User: An aspartate in a loop, just past a helix, marks this site on a DUF1801 domain-containing protein from Desulfotomaculum sp. The binder is an antibody Fv, numbered sequentially along each chain.

Target: MYTKLIIDTLETLNTFDQIVVQIDQISSELRGRYMIFKARVLLLDGTNLRIYRAWKDGLEVVYNYYWLDQNNQLIIGWDNSHEVKGISTSPHHKHMGKQNIRVASDEITLANILNVIRDKILKS

Starting design: VH: EVQLVESGGGLVQPDGSLRLSCAVSGYSIDDSALWNWIRQTPGKGLEWVASVRSRRPPAYNPSVKGRITISRDGSKNTFYLQMNSLRAEDTAVYYCAKSTGGFVTGYFDVWGQGTLVTVSS VL: DIQLTQSPSSLSASVGDRVTITCRASKSISNDLLFFLNWYQQKPGRAPKLLIYAADLLQSGVPSRFSGSGSGTDFTLTISSLQPEDFATYYCQQYNYPKFTFGQGTKVEIK

Co-folded model of the target and the binder:
């Protein structure tokens, strides 16, 4: 079950080979009924995407996707900071620039985030 | 349906050259995939030879480095294996194959039917 | 470089038998879940066919009598009830970017 979820995440990243240079710092951990996955994605323009995903009983409960510049400062962050016992605190939102302004956001998938990043990198 | 078809195999003299082709249909070779050559000697196992993908340098098995070049032509949806300085140990069935993984996962989900290369002794 | 050794090299079995093939890696492949072993079936004169990817995921269209398991250095392909069409050679394969490595094969023959 969790193997498929992790493989699907990696295969989504593989489909964005126009902008993905390397995927590293990959780890996964089973903590009781939770599976936690982390990765760092190095991008074409020298920026990086930090990925955190957590599933409970096969259902995604947490995601954090933080796009960082070359100095590891936040460009855009997407997360579903829900209040889940021991894990998260807030509803779905994204963070804009260094001021960390919270903006309401629709349901977020990794593919949608990667499309946003790809468009911004290729247009610059 | 993705299909791969090899061509260009045959009998070649030692120290000769040969170019294999793999025609791809049902999938663009410019899309996210690895394009591979794998060879199999008669009565022996499988050996990966080379891989190429869009926007990245090719990768080679060290055993063939310097004698073999993989390349691709997006306009013909075809990729190639150029083999030079051929030796008897290069006699094998050569398969082309698509890999659905790329950066951290890699398995061959679609294969051609193979083309025999024989290097005469 | 990682070497893959399959056991046994060949076996004879009857239709309906449970068959188990092992694949051992010369060292633990780096990082947990991401370098799982893949399994292929090859019939004479035919190209290999993917059966199992990522150690235990069944490829679309492969019968449920095939299953995979294992982690670290030791991996297993199991055929729960051998059918006439399962007499073939089976290969394991691993990927440690950018290199692919295959086991030497296990031939399953009619007893």
């Amino acid at each position: 079950m969790y193997t498929k979820l992790i493989i699907d995440t990696l295969e989504t990243l593989n489909t964005f080979d126009q902008i993905v240079v390397q995927i590293d710092q990959i780890s996964s951990e089973l903590r009781g009924r939770y599976m936690i996955f982390k990765a760092r994605v190095l991008l074409l323009d020298g920026t990086n995407l930090r990925i955190y995903r957590a599933w409970k009983d096969g259902l995604e409960v947490v995601y954090n996707y933080y796009w960082l510049d070359q100095n590891n400062q936040l460009i855009i962050g997407w997360d579903n900071s829900h209040e889940v016992k021991g894990i998260s605190t807030s509803p779905h939102h994204k963070h804009m620039g260094k001021q960390n302004i919270r903006v309401a956001s629709d349901e977020i998938t990794l593919a949608n985030i990667l499309n946003v990043i790809r468009d911004k990198i290729l247009k610059s | 349906e993705v299909q791969l078809v090899e061509s260009g195999g045959g009998l070649v003299q030692p120290d000769g050259s040969l170019r294999l082709s793999c025609a791809v249909s049902g999938y663009s070779i410019d899309d996210s995939a690895l394009w591979n050559w794998i060879r199999q000697t008669p009565g022996k196992g499988l050996e990966w030879v080379a891989s190429v993908r869009s926007r990245r340098p090719p990768a080679y098995n060290p055993s063939v480095k310097g004698r073999i070049t993989i390349s691709r032509d997006g306009s013909k949806n075809t990729f190639y294996l150029q083999m030079n300085s051929l030796r008897a140990e290069d006699t094998a069935v050569y398969y082309c194959a698509k890999s659905t993984g790329g950066f951290v996962t890699g398995y061959f989900d679609v294969w051609g039917q193979g083309t025999l290369v024989t290097v005469s002794s | 470089d990682i070497q893959l050794t399959q056991s046994p090299s060949s076996l004879s079995a009857s239709v309906g038998d449970r068959v188990t093939i092992t694949c051992r890696a010369s060292k633990s492949i780096s990082n947990d879940l991401l370098f799982f072993l893949n399994w292929y079936q090859q019939k004479p004169g035919r190209a290999p066919k993917l059966l199992i990817y990522a150690a235990d995921l069944l490829q679309s269209g492969v019968p449920s009598r095939f299953s995979g398991s294992g982690s670290g250095t030791d991996f297993t392909l199991t055929i729960s009830s051998l059918q006439p069409e399962d007499f073939a050679t089976y290969y394991c394969q691993q990927y440690n970017y950018p290199k692919f490595t295959f086991g030497q094969g296990t031939k399953v023959e009619i007893k």

How do they meet?

Expert: All structures and outcomes here are computed, not measured. That aspartate, target D17, pairs with heavy-chain R53. The heavy-chain CDR3 loop lies against target L10, N14, V20 and I23, while the light chain covers helix residues T3, K4, I6 and I7.

User: What does light-chain L57G do?

Expert: The leucine rests on target T3 and K4. Its removal is predicted to be tolerated, and the starting design remains the incumbent. Glycine makes no lasting contact, suggesting that this packing is dispensable.

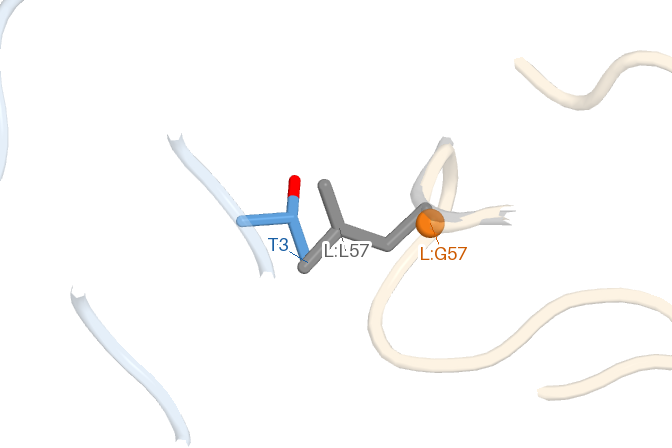
Light-chain L57G near target T3, with the old side chain in gray, the new residue in orange and the target in blue. In every panel, a dashed line is a polar contact in that particular model; the description keeps to bonds found in a majority of the models.

User: And heavy-chain F103V?

Expert: The phenylalanine touches target N14, D17, V20 and I23, and its backbone hydrogen-bonds to N14. The mutant ranks worse. It has no reliable pose, but valine may be too short to span this patch.

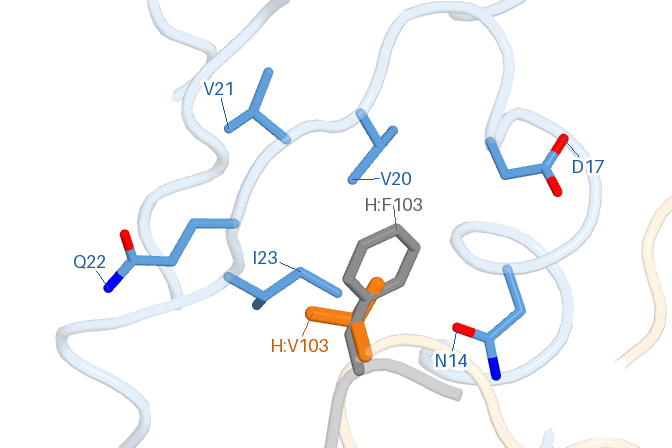
Heavy-chain F103V with target N14, D17, V20 and I23.

User: What about heavy-chain G101Q?

Expert: This glycine only grazes target N14. With glutamine, the design is far less likely to bind, by the model. Its placement is uncertain; perhaps the loop needs glycine's small size or flexibility.

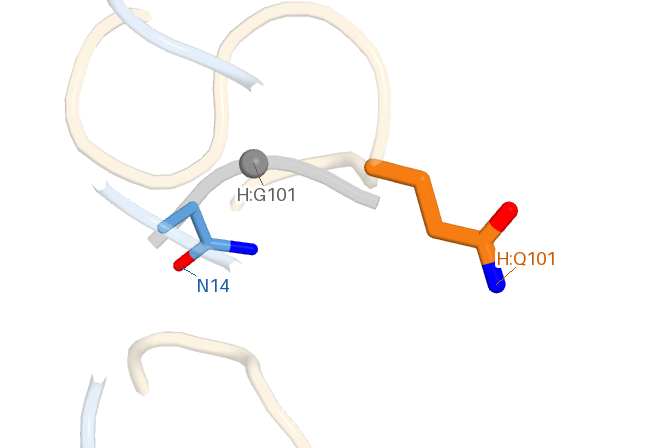
Heavy-chain G101Q beside target N14.

User: How does light-chain L33I fare?

Expert: The leucine lies against target I6. The predicted effect is negative. No dependable structure shows why, though branching nearer the backbone could disturb the loop's fit.

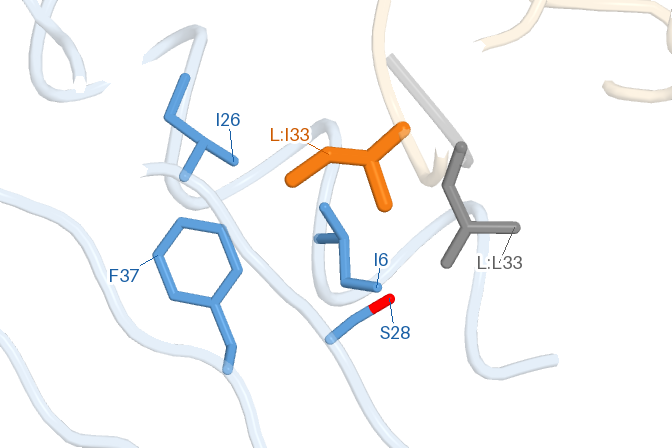
Light-chain L33I with target I6, I26, S28 and F37.

User: What happens with light-chain L57F?

Expert: This again replaces the leucine on target T3 and K4, and the mutant ranks far worse. Its contacts are unresolved. Since glycine is tolerated, excess bulk is a likelier cause than lost packing.

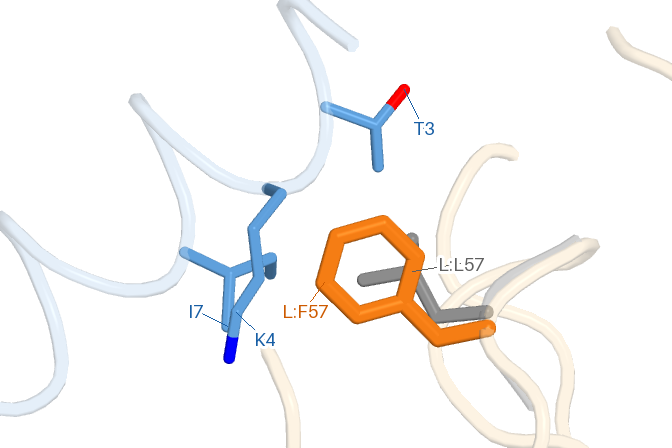
Light-chain L57F, overlaid on the earlier pose, with target T3, K4 and I7.

User: And heavy-chain S32R?

Expert: The serine sits against target T15 and hydrogen-bonds to D17 and the backbone of N14 and T15. The mutant is expected to be a much weaker binder. No clear pose emerges; arginine is plausibly too large here, despite the nearby negative charge.

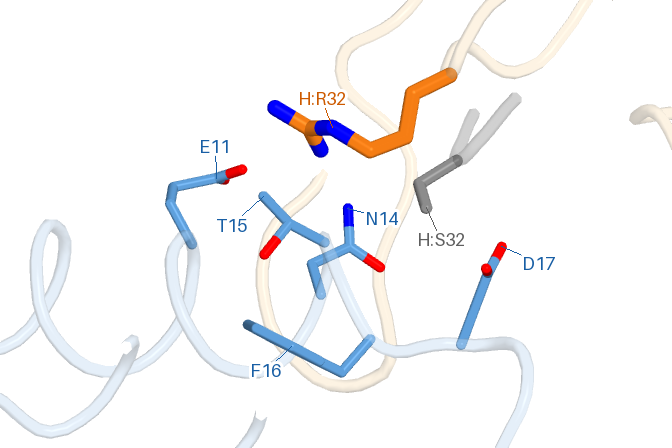
Heavy-chain S32R with target E11, N14, T15 and D17.

User: What about heavy-chain S32N?

Expert: It replaces the same serine beside target N14, T15 and D17, and is predicted to be damaging. The geometry is uncertain, but even asparagine may reach too far for a spot so near the target's backbone.

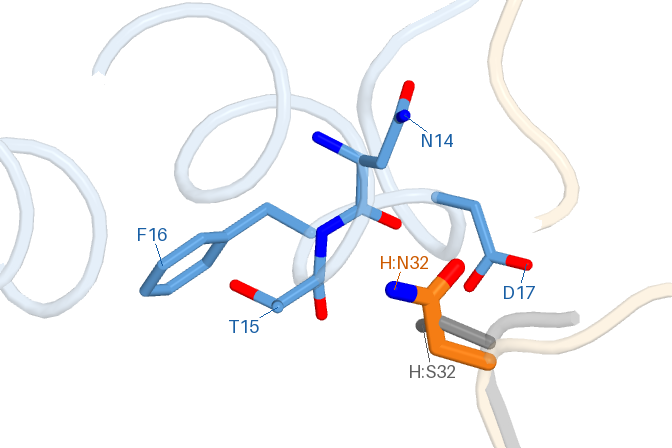
Heavy-chain S32N with target N14, T15, F16 and D17.

User: How does light-chain L57D compare?

Expert: Aspartate takes the leucine's place by target T3 and K4, and the predicted effect is strongly negative. The mutant cannot be placed reliably. Partly burying a charge may cost more than the target's lysine can repay.

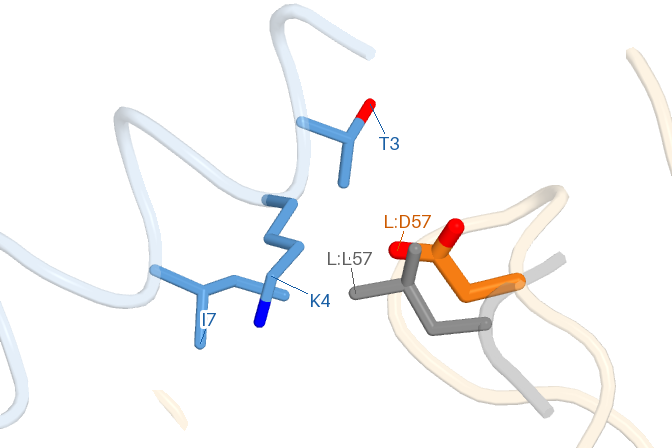
Light-chain L57D with target T3, K4 and I7.

User: And heavy-chain G102K?

Expert: This glycine just brushes target N14. The mutant ranks far worse. Without a trustworthy pose, I can only infer that lysine crowds the helix or distorts the loop.

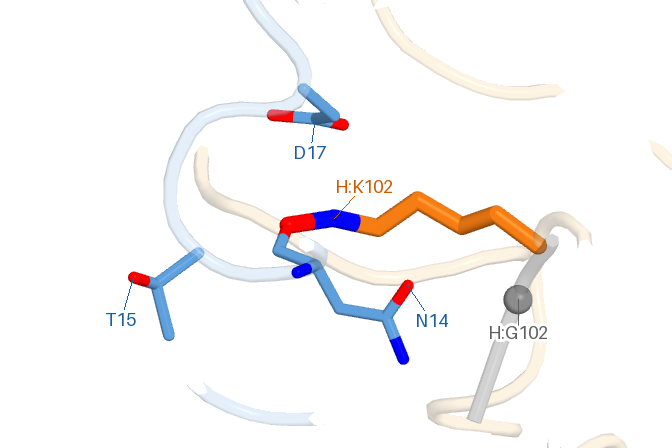
Heavy-chain G102K with target N14, T15 and D17.

User: What does heavy-chain S32T do?

Expert: The serine has its hydrogen bonds to target N14, T15 and D17. The mutant ranks about level, so the incumbent stays. Threonine keeps only the packing against T15, which suggests that compactness matters more than those bonds.

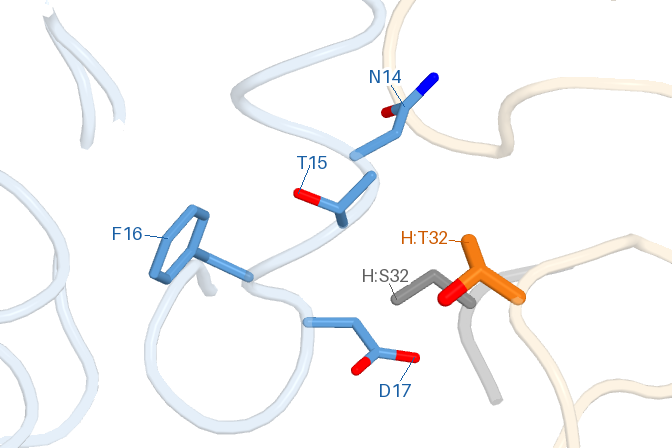
Heavy-chain S32T with target N14, T15, F16 and D17.

User: What about light-chain L34R?

Expert: The leucine hardly reaches target I6. This change is predicted to be advantageous, and the mutant becomes the incumbent. Arginine merely skims target S28, but light-chain D32 gains a hydrogen bond to S28, and light-chain F35 settles on target T3 and I6. Heavy-chain F103 loses its backbone bond to target N14. The benefit probably comes from repositioning the light-chain loop.

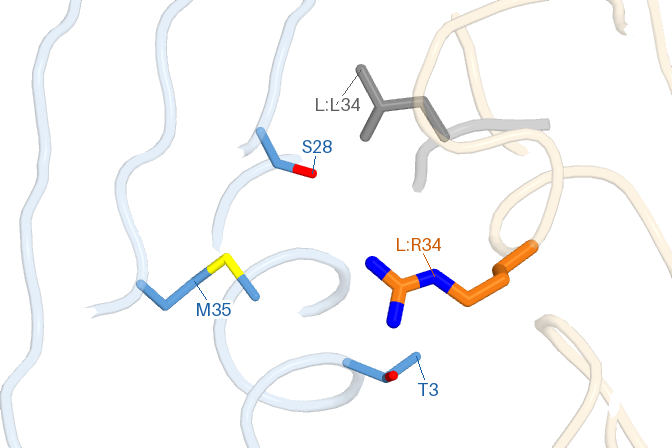
Light-chain L34R, the old binder overlaid on the new pose, with target T3, S28 and M35.

User: On that background, how does heavy-chain R55L fare?

Expert: In the incumbent, this arginine forms a salt bridge with target D17 and leans on Q18. The model makes the mutant far less likely to bind. Leucine holds no steady contact, and losing the charge pair is the likely cause.

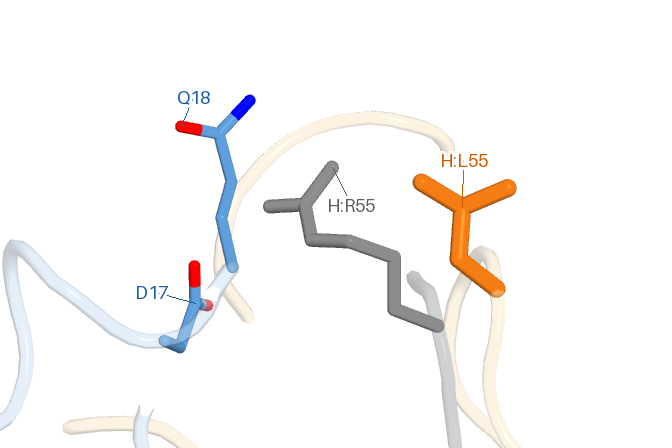
Heavy-chain R55L with target D17 and Q18.

User: And heavy-chain S32D?

Expert: The serine now simply rests on target T15. Aspartate is predicted to be severely damaging. It lands close to target D17, where like charges presumably repel, and heavy-chain T105 loses contact with target L10.

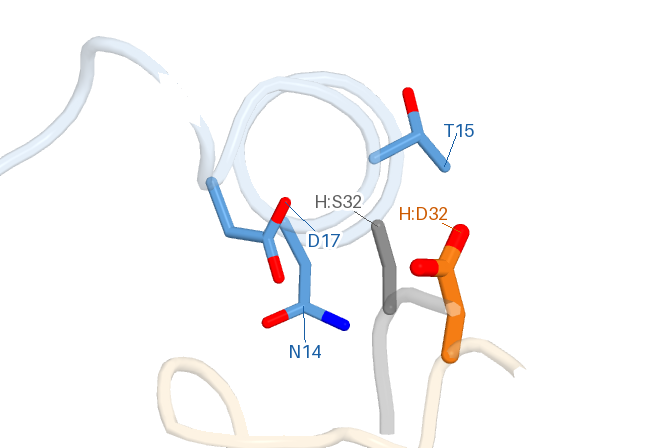
Heavy-chain S32D with target N14, T15 and D17.

User: What happens with heavy-chain F103Y?

Expert: The incumbent's ring covers target N14, D17 and V20. A weaker binder is expected. Tyrosine retains only the D17 contact, perhaps because its hydroxyl suits the nonpolar part of the patch poorly.

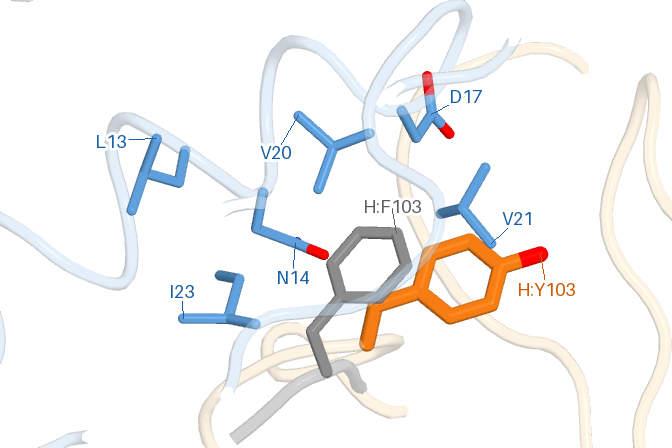
Heavy-chain F103Y with target N14, D17, V20 and I23.

User: How does light-chain I29N compare?

Expert: The isoleucine has no stable contact with the target. The mutant ranks far better and becomes the incumbent. Asparagine makes no steady contact either, yet the backbones of heavy-chain F103 and V104 gain hydrogen bonds to target N14, and heavy-chain T105 meets target E11. The effect seems indirect, and the contacts do not explain how it arises.

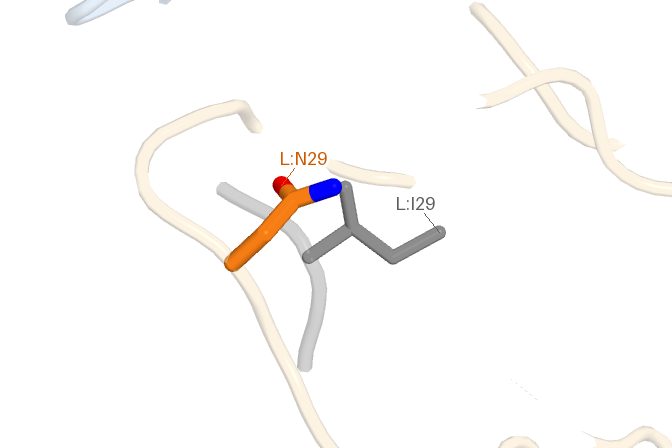
Light-chain I29N, the old binder overlaid on the new pose, with no target residue near enough to draw.

User: What about heavy-chain T100D?

Expert: The threonine lightly touches target E11. The predicted effect is negative. Aspartate only grazes target N14. Heavy-chain S32 and V104 gain contacts with N14, and heavy-chain R53 with target V21, but heavy-chain R56 loses its bonds to the backbone of target D17 and V20, and heavy-chain F103 leaves target I23. Those losses may outweigh the gains.

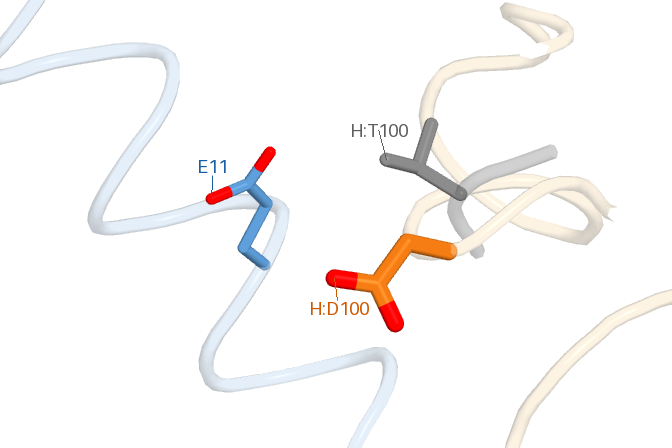
Heavy-chain T100D near target E11.

User: Which design is best overall?

Expert: The one carrying light-chain L34R and I29N, which ranks far better than the start and has a confidently predicted interface.

Final design: VH: EVQLVESGGGLVQPDGSLRLSCAVSGYSIDDSALWNWIRQTPGKGLEWVASVRSRRPPAYNPSVKGRITISRDGSKNTFYLQMNSLRAEDTAVYYCAKSTGGFVTGYFDVWGQGTLVTVSS VL: DIQLTQSPSSLSASVGDRVTITCRASKSNSNDLRFFLNWYQQKPGRAPKLLIYAADLLQSGVPSRFSGSGSGTDFTLTISSLQPEDFATYYCQQYNYPKFTFGQGTKVEIK

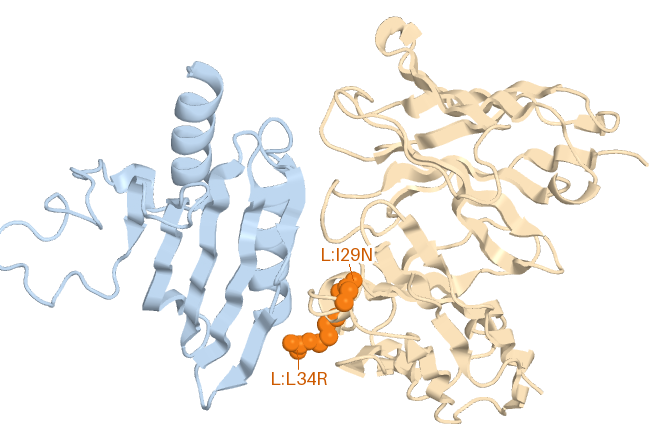
The final complex, with the target pale blue, the binder pale orange and the changed side chains as orange spheres.

User: So what does this target want from a binder?

Expert: At the target's loop, the predictions favor arginines: heavy-chain R55 pairs with target D17, and heavy-chain R56 bonds to the backbone of target D17 and V20. They favor glycines at heavy-chain 101 and 102, then nonpolar F103 and V104 over target L10, V20 and I23, with this CDR's backbone bonding to target N14.

In the final model, light-chain F35 lies between the target's helix and strand, while polar light-chain N31, D32 and R34 hydrogen-bond along target Q25 to S28. Of those four positions, only 34 is tested directly. Asparagine is preferred to isoleucine at light-chain 29, although it lies off the interface.

The predictions favor keeping heavy-chain 32 as small and neutral as serine or threonine. They argue against valine or tyrosine at heavy-chain 103, aspartate at heavy-chain 100, isoleucine at light-chain 33, and a bulky ring or negative charge at light-chain 57.